# Fitting a nanobody to a DUF2917 domain

A phenylalanine sits among the strands of the DUF2917 domain-containing protein from Variovorax, at a site that also offers a second aromatic ring, leucines, cysteines and aspartates. This protein is our target, and the binder is a nanobody. Every structure and every verdict on binding here comes from computation, not experiment.

Target sequence: MKPNDLPHDVVTVLRQPRRIEPTRETVCVFCLNGTAWITIEGQLDDVILVAGDFHCVQPNQKALLAGMPQCRVLVDAGGSAETGVRG

Starting nanobody: EVQLVESGGGLVQAGGSLRLSCAASGFTDEIIAMTWYRQAPGKEREWVAAIHRRGQTGYADSVKGRFTISRDNSKNTVYLQMNSLKPEDTAVYYCNVKTISPSGAQYNYWGQGTQVTVSS

Backbone model:
């Protein structure tokens, strides 16, 4: 079971944390409803998202995402092109 | 020079409709989302809707089913179709664009706003 995979979709996240550990592409989390709490290993300050806020987790960061007590988020794992960004 | 220009606000009776537009220009970083916020007098600004770079949309619960966000990528313009308007929708509506730089820095850009007034 891989607890750190999130779909490219809207998900409901409760108090139980979900892992976000990007390896190649940035993963952006956009809060749609509720309050989301993100912690990033090695960083002292937590990230709190209310509706409309977003935060992107970079490759090589290890993050946890949880609701306070719940949130609905849009997870955007990567760009529209796998071969990189085109201007 | 980044510019965001909102238009389409105005006075409308309850139950009516308006369509807001926001034309974006001058952006060089990748746009993550084009969004709408609103702020009523004496209240905090609140998020209304977003359309993300992959075309997925999201809405605040208070407007879901009544508002529809869409975009025209050829014009870099986002729209907010507002139907079944209520007096509580009265606010200044702001266009907001969220970007990410190649180095991973995250930015928010704001327009000057367009007034929407819904009379009973």

Residues are numbered sequentially along each chain, not by an antibody scheme. In the starting model, binder residues A33, T35, W47, A50, H52 and K98 surround that phenylalanine, target F30. Among the nanobody's binding loops, CDR2 reaches target H8, L74 and D76, while CDR3 lies along target F54, H55 and C56.

All mutations are in the binder. Each candidate is compared with its parent, the best design so far.

## CDR3 and the arginines of CDR2

Q: What happens with G104→P and N108→K, both in CDR3?

A: Predicted affinity falls sharply. In the parent, G104 only grazes target Q58 and N108 has no lasting contact, yet the candidate cannot be placed reliably on the target. Lost contacts do not explain this, though proline may restrict the loop's shape.

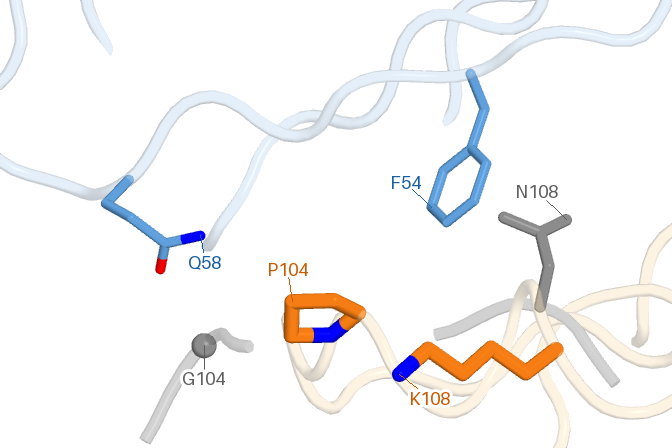
G104→P and N108→K are overlaid on the parent's pose near target F54 and Q58, with old side chains gray, new ones orange and target residues blue. In every panel, a dashed line is a polar contact in that particular model; the description keeps to bonds found in a majority of the models.

Q: How do R54→Y in CDR2 and K98→I in CDR3 fare?

A: The candidate ranks lower, and its pose is uncertain. The parent's R54 hydrogen-bonds to target H8 and forms a salt bridge with D76. Its K98 lies against target F30 and F54 and bonds to the G52 backbone. Both replacements remove a positive charge, and either could be responsible.

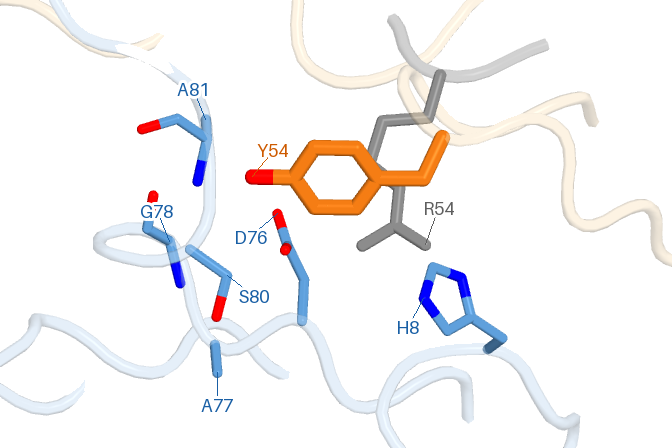
R54→Y is shown with target H8, D76, A77 and G78.

Q: What about R53→S with Q106→F?

A: Predicted affinity decreases greatly, and no dependable pose emerges. Serine cannot reproduce the salt bridge from binder R53 to target D76. Binder Q106 rests along target F54, H55 and C56 and hydrogen-bonds to the C56 backbone, an arrangement that a nonpolar ring may disrupt.

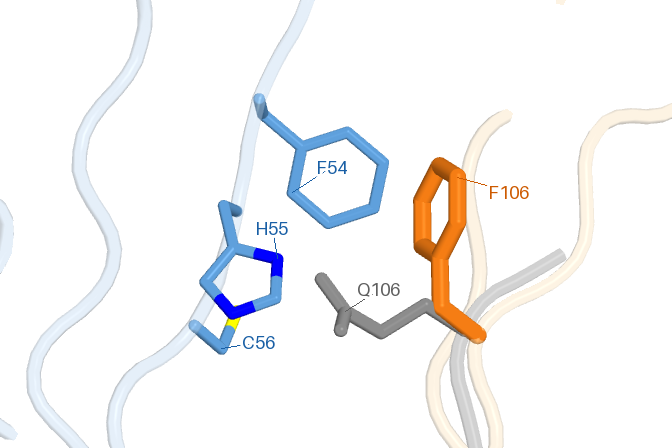
Q106→F is overlaid on the parent's pose beside target F54, H55 and C56.

Q: What follows from R53→N with I100→L?

A: Predicted affinity is essentially unchanged, so the parent stays. N53 only brushes target D76, while L100 meets target C56 as isoleucine does. The binder shifts, bringing its I32 onto target F30 and drawing its T35, A50 and K98 away. In this combination, the R53 salt bridge appears dispensable.

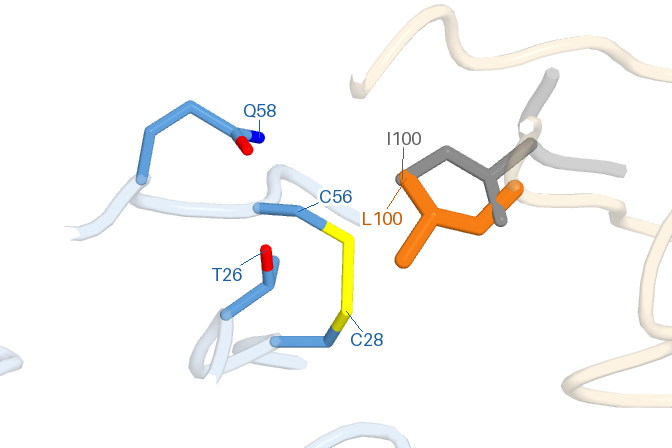
I100→L appears with target T26, C28, C56 and Q58.

Q: And if the same positions take R53→S and I100→F?

A: This pair ranks far lower and has no reliable pose. Serine gives up the charge that pairs with target D76, and phenylalanine may be too bulky where isoleucine or leucine fits against target C56. The two effects cannot be separated.

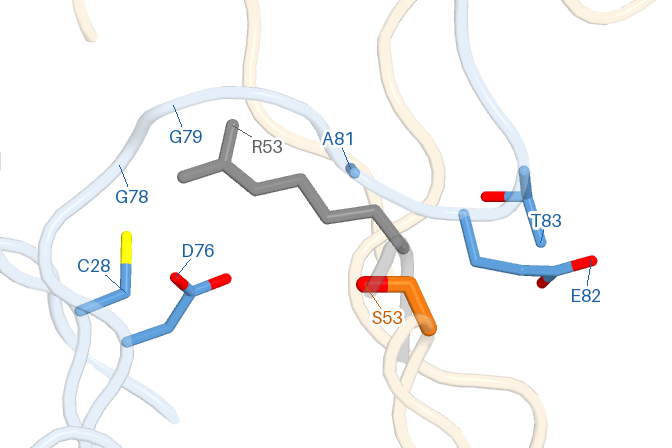
R53→S is drawn near target C28, D76, G78 and G79.

## Around target F30, L74 and D76

Q: What do A33→I in CDR1 and R54→L in CDR2 do?

A: They are expected to reduce affinity severely, and the model finds no convincing placement. The parent's small A33 sits directly against target F30, so isoleucine may crowd the ring. Leucine also lacks the polar groups that binder R54 offers target H8 and D76.

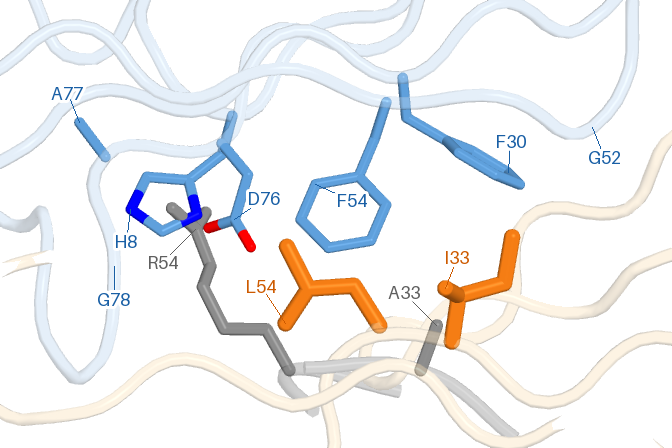
A33→I and R54→L are shown with target H8, F30, F54 and D76.

Q: How does the parent respond to H52→N and R53→S?

A: Predicted affinity falls steeply, leaving the pose unresolved. Binder H52 lies against target F30 and L74, nonpolar partners that probably suit asparagine poorly. The arginine that pairs with target D76 disappears too.

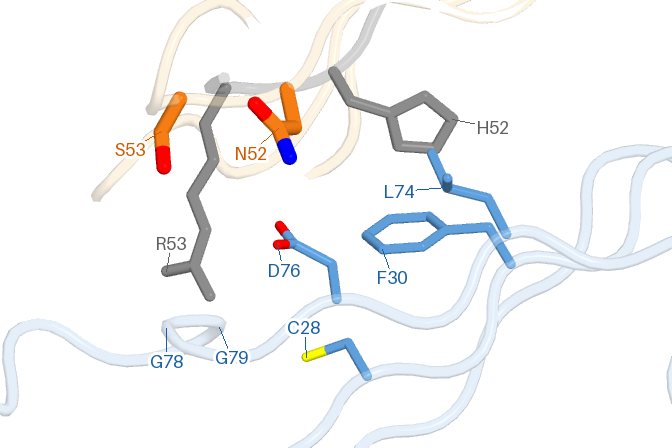
H52→N and R53→S appear beside target F30, L74 and D76.

Q: What if R53→N is paired with N108→V?

A: The candidate ranks far lower, with no trustworthy pose. Losing the salt bridge to target D76 is tolerated alongside I100→L, so suspicion falls on N108→V or the combination. Binder N108 has no steady target partner, so the contacts leave this unexplained.

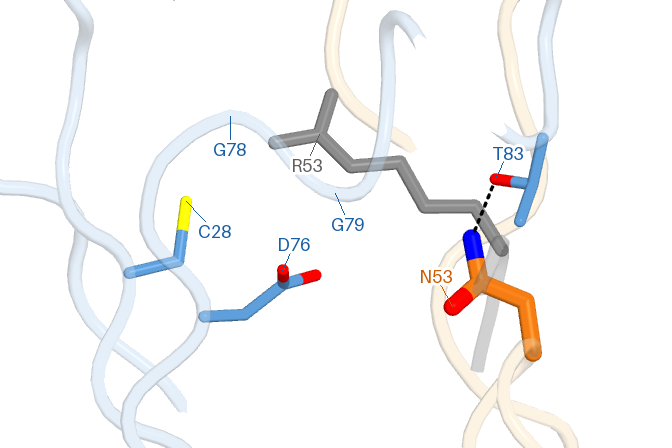
R53→N is shown near target C28, D76 and G78.

Q: What comes of H52→V and T57→K, both in CDR2?

A: Predicted affinity rises strongly, and this candidate becomes the parent. Where histidine touches target F30 and L74, V52 touches L74 and D76. K57 just reaches target L74, whereas threonine has no stable contact. Binder R53 gains hydrogen bonds to the backbone of target T26 and D76, and binder I32 now meets target C28. Compact valine may let the loop settle closer, but neither mutation is tested alone.

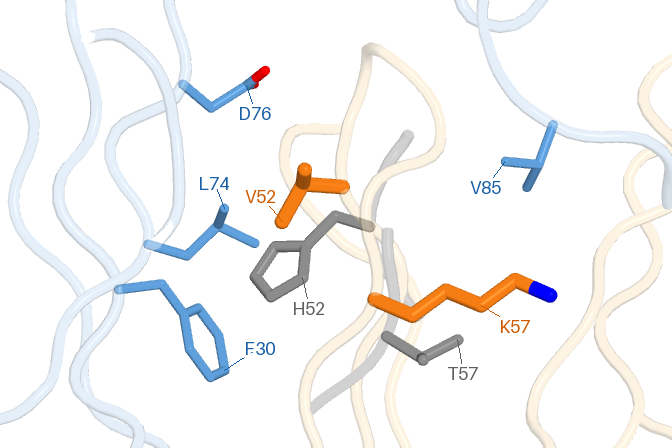
H52→V and T57→K are drawn with target F30, L74, D76 and V85.

Q: From this parent, what do A50→M and V52→N do?

A: Predicted affinity decreases sharply. M50 extends alanine's contact with target F30 to L74, while N52 hydrogen-bonds to target D76 but leaves L74. The pose shifts: binder T35 and W47 lose target F30, and binder R53 loses its bond to the D76 backbone. The new contacts seem to come at the cost of the surrounding fit.

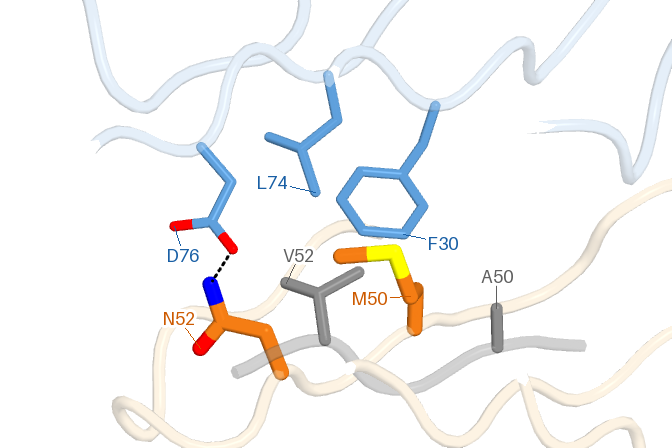
A50→M and V52→N appear with target F30, L74 and D76.

## The aromatic patch and its rim

Q: What is the effect of A50→G with I100→D?

A: The ranking holds about level, and neither mutation is kept. Glycine gives up alanine's contact with target F30. D100 stays against target C56 and adds a hydrogen bond to Q58, while binder R54 and Q106 gain packing on target D76 and C56, respectively. Gains and losses may cancel, or each may matter little.

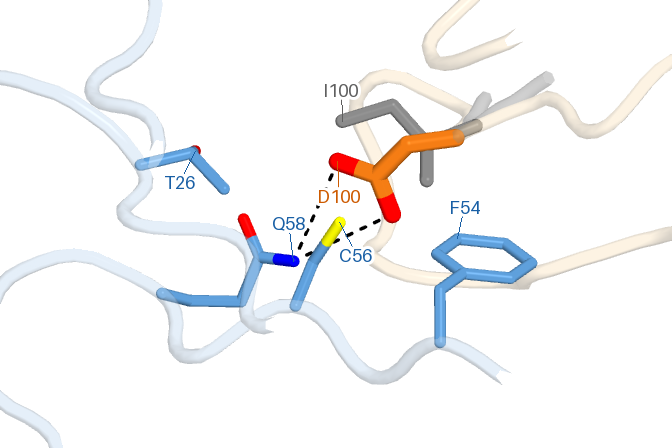
I100→D is shown with target T26, F54, C56 and Q58.

Q: How about Y59→E in CDR2 and Y107→S in CDR3?

A: Predicted affinity hardly moves, and the parent stays. Glutamate loses the faint contact of Y59 with target R72, and position 107 skims target F54 with either side chain. Both tyrosines appear peripheral.

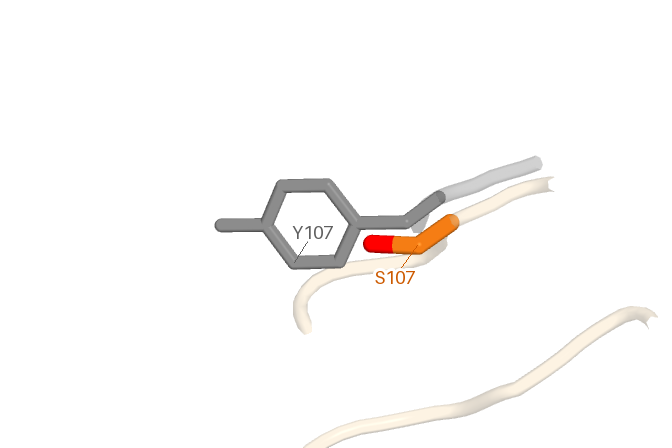
Y107→S is shown with no target residue near enough to draw.

Q: What results from A33→G and R54→Y?

A: Predicted affinity falls. Without alanine's methyl group, position 33 scarcely reaches target F30. Tyrosine trades arginine's contact with target H8 for D76, G78 and G79, while binder R53 loses its hold on G78 and its bond to the D76 backbone. The ring may be displacing its neighbour.

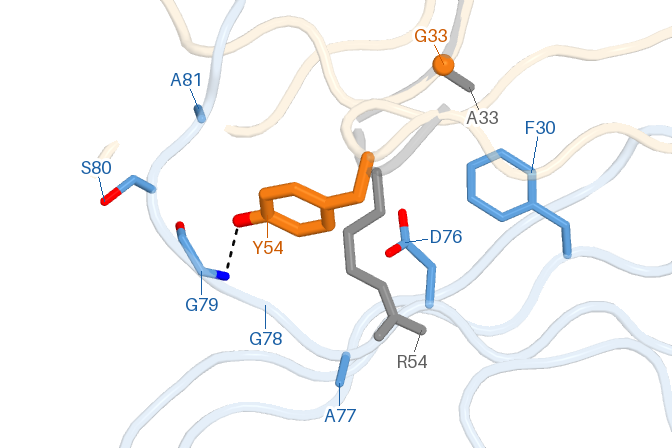
A33→G and R54→Y appear near target F30, D76, G78 and G79.

Q: How does CDR3 take K98→F and I100→Q?

A: The candidate ranks far lower and cannot be positioned with confidence. The parent's I100 touches target C56, and its K98 combines packing on target F30 and F54 with a bond to the G52 backbone. Since position 100 accepts leucine or aspartate in other pairs, losing lysine is the likelier cause.

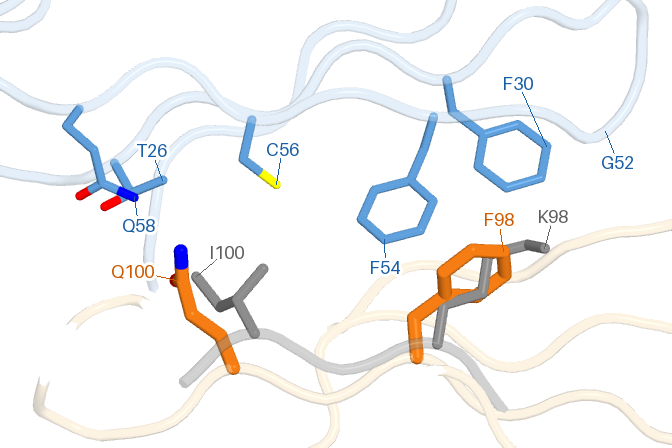
K98→F and I100→Q are overlaid on the parent's pose by target F30, G52, F54 and C56.

Q: What do T35→S in CDR1 and G55→D in CDR2 bring?

A: They are expected to reduce affinity. Serine lacks threonine's methyl group and loses the contact with target F30. Position 55 has no steady target contact either way, although replacing glycine could strain the loop.

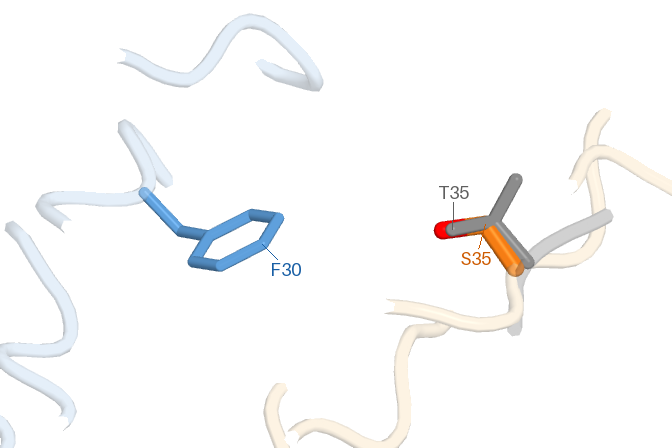
T35→S is drawn beside target F30.

Q: What happens with I32→V in CDR1 and Q56→N in CDR2?

A: Predicted affinity increases, and both mutations are kept. V32 retains target C28 and F54 and exchanges C56 for F30. N56 preserves glutamine's contacts with target D9 and L74 and adds a hydrogen bond to the H8 backbone. Binder V52 gains target F30 as binder T35, W47 and A50 lose it, and the backbone of binder R54 bonds to target D76. The shorter side chains may allow a closer fit, but their separate contributions are unknown.

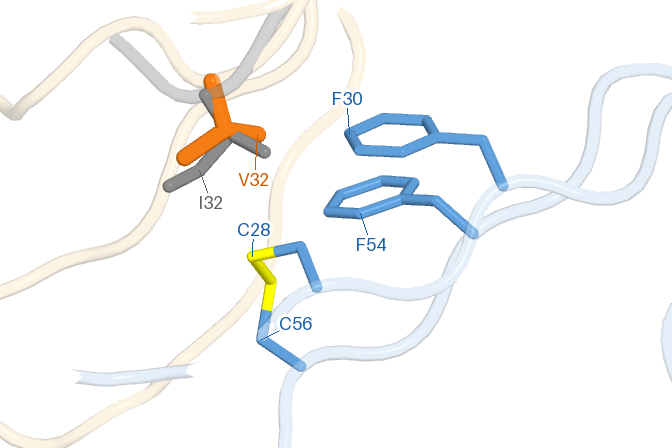
I32→V appears with target C28, F30, F54 and C56.

## The whole interface

The best design carries I32→V, H52→V, Q56→N and T57→K, and ranks far higher than the starting nanobody.

Final sequence: EVQLVESGGGLVQAGGSLRLSCAASGFTDEIVAMTWYRQAPGKEREWVAAIVRRGNKGYADSVKGRFTISRDNSKNTVYLQMNSLKPEDTAVYYCNVKTISPSGAQYNYWGQGTQVTVSS

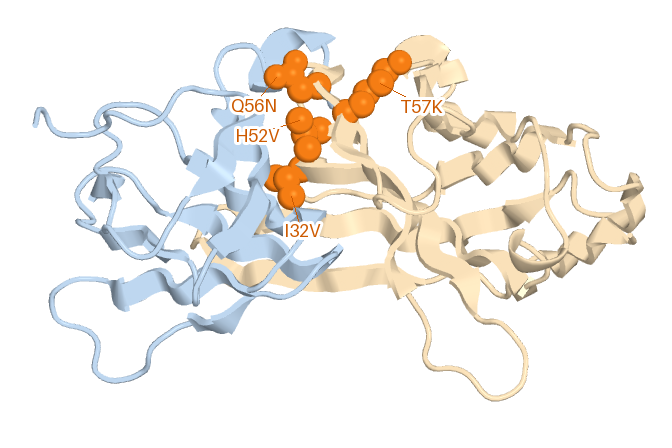
The final complex shows the target in pale blue and the binder in pale orange, with mutated side chains as orange spheres.

The predictions favor compact nonpolar side chains against target F30, F54 and L74, supplied here by binder V32, A33 and V52. Around them, they favor polar partners: binder R53 for target D76 and the T26 backbone, and binder N56 for target H8 and D9. Binder Y37, K98 and Q106 combine packing with hydrogen bonds to the target backbone, while binder W47 covers target L32, A51 and G52.

Binder positions 59 and 107 look permissive, and position 100 tolerates leucine or aspartate in the pairs tried. The predictions disfavor candidates that enlarge A33 or A50, trim A33 or T35, put asparagine at 52 or serine at 53, or replace R54, K98 or Q106 with hydrophobic or aromatic residues. Those altering G104 or N108 also rank far lower despite little direct contact. Because every mutation comes paired with another, each preference remains an inference.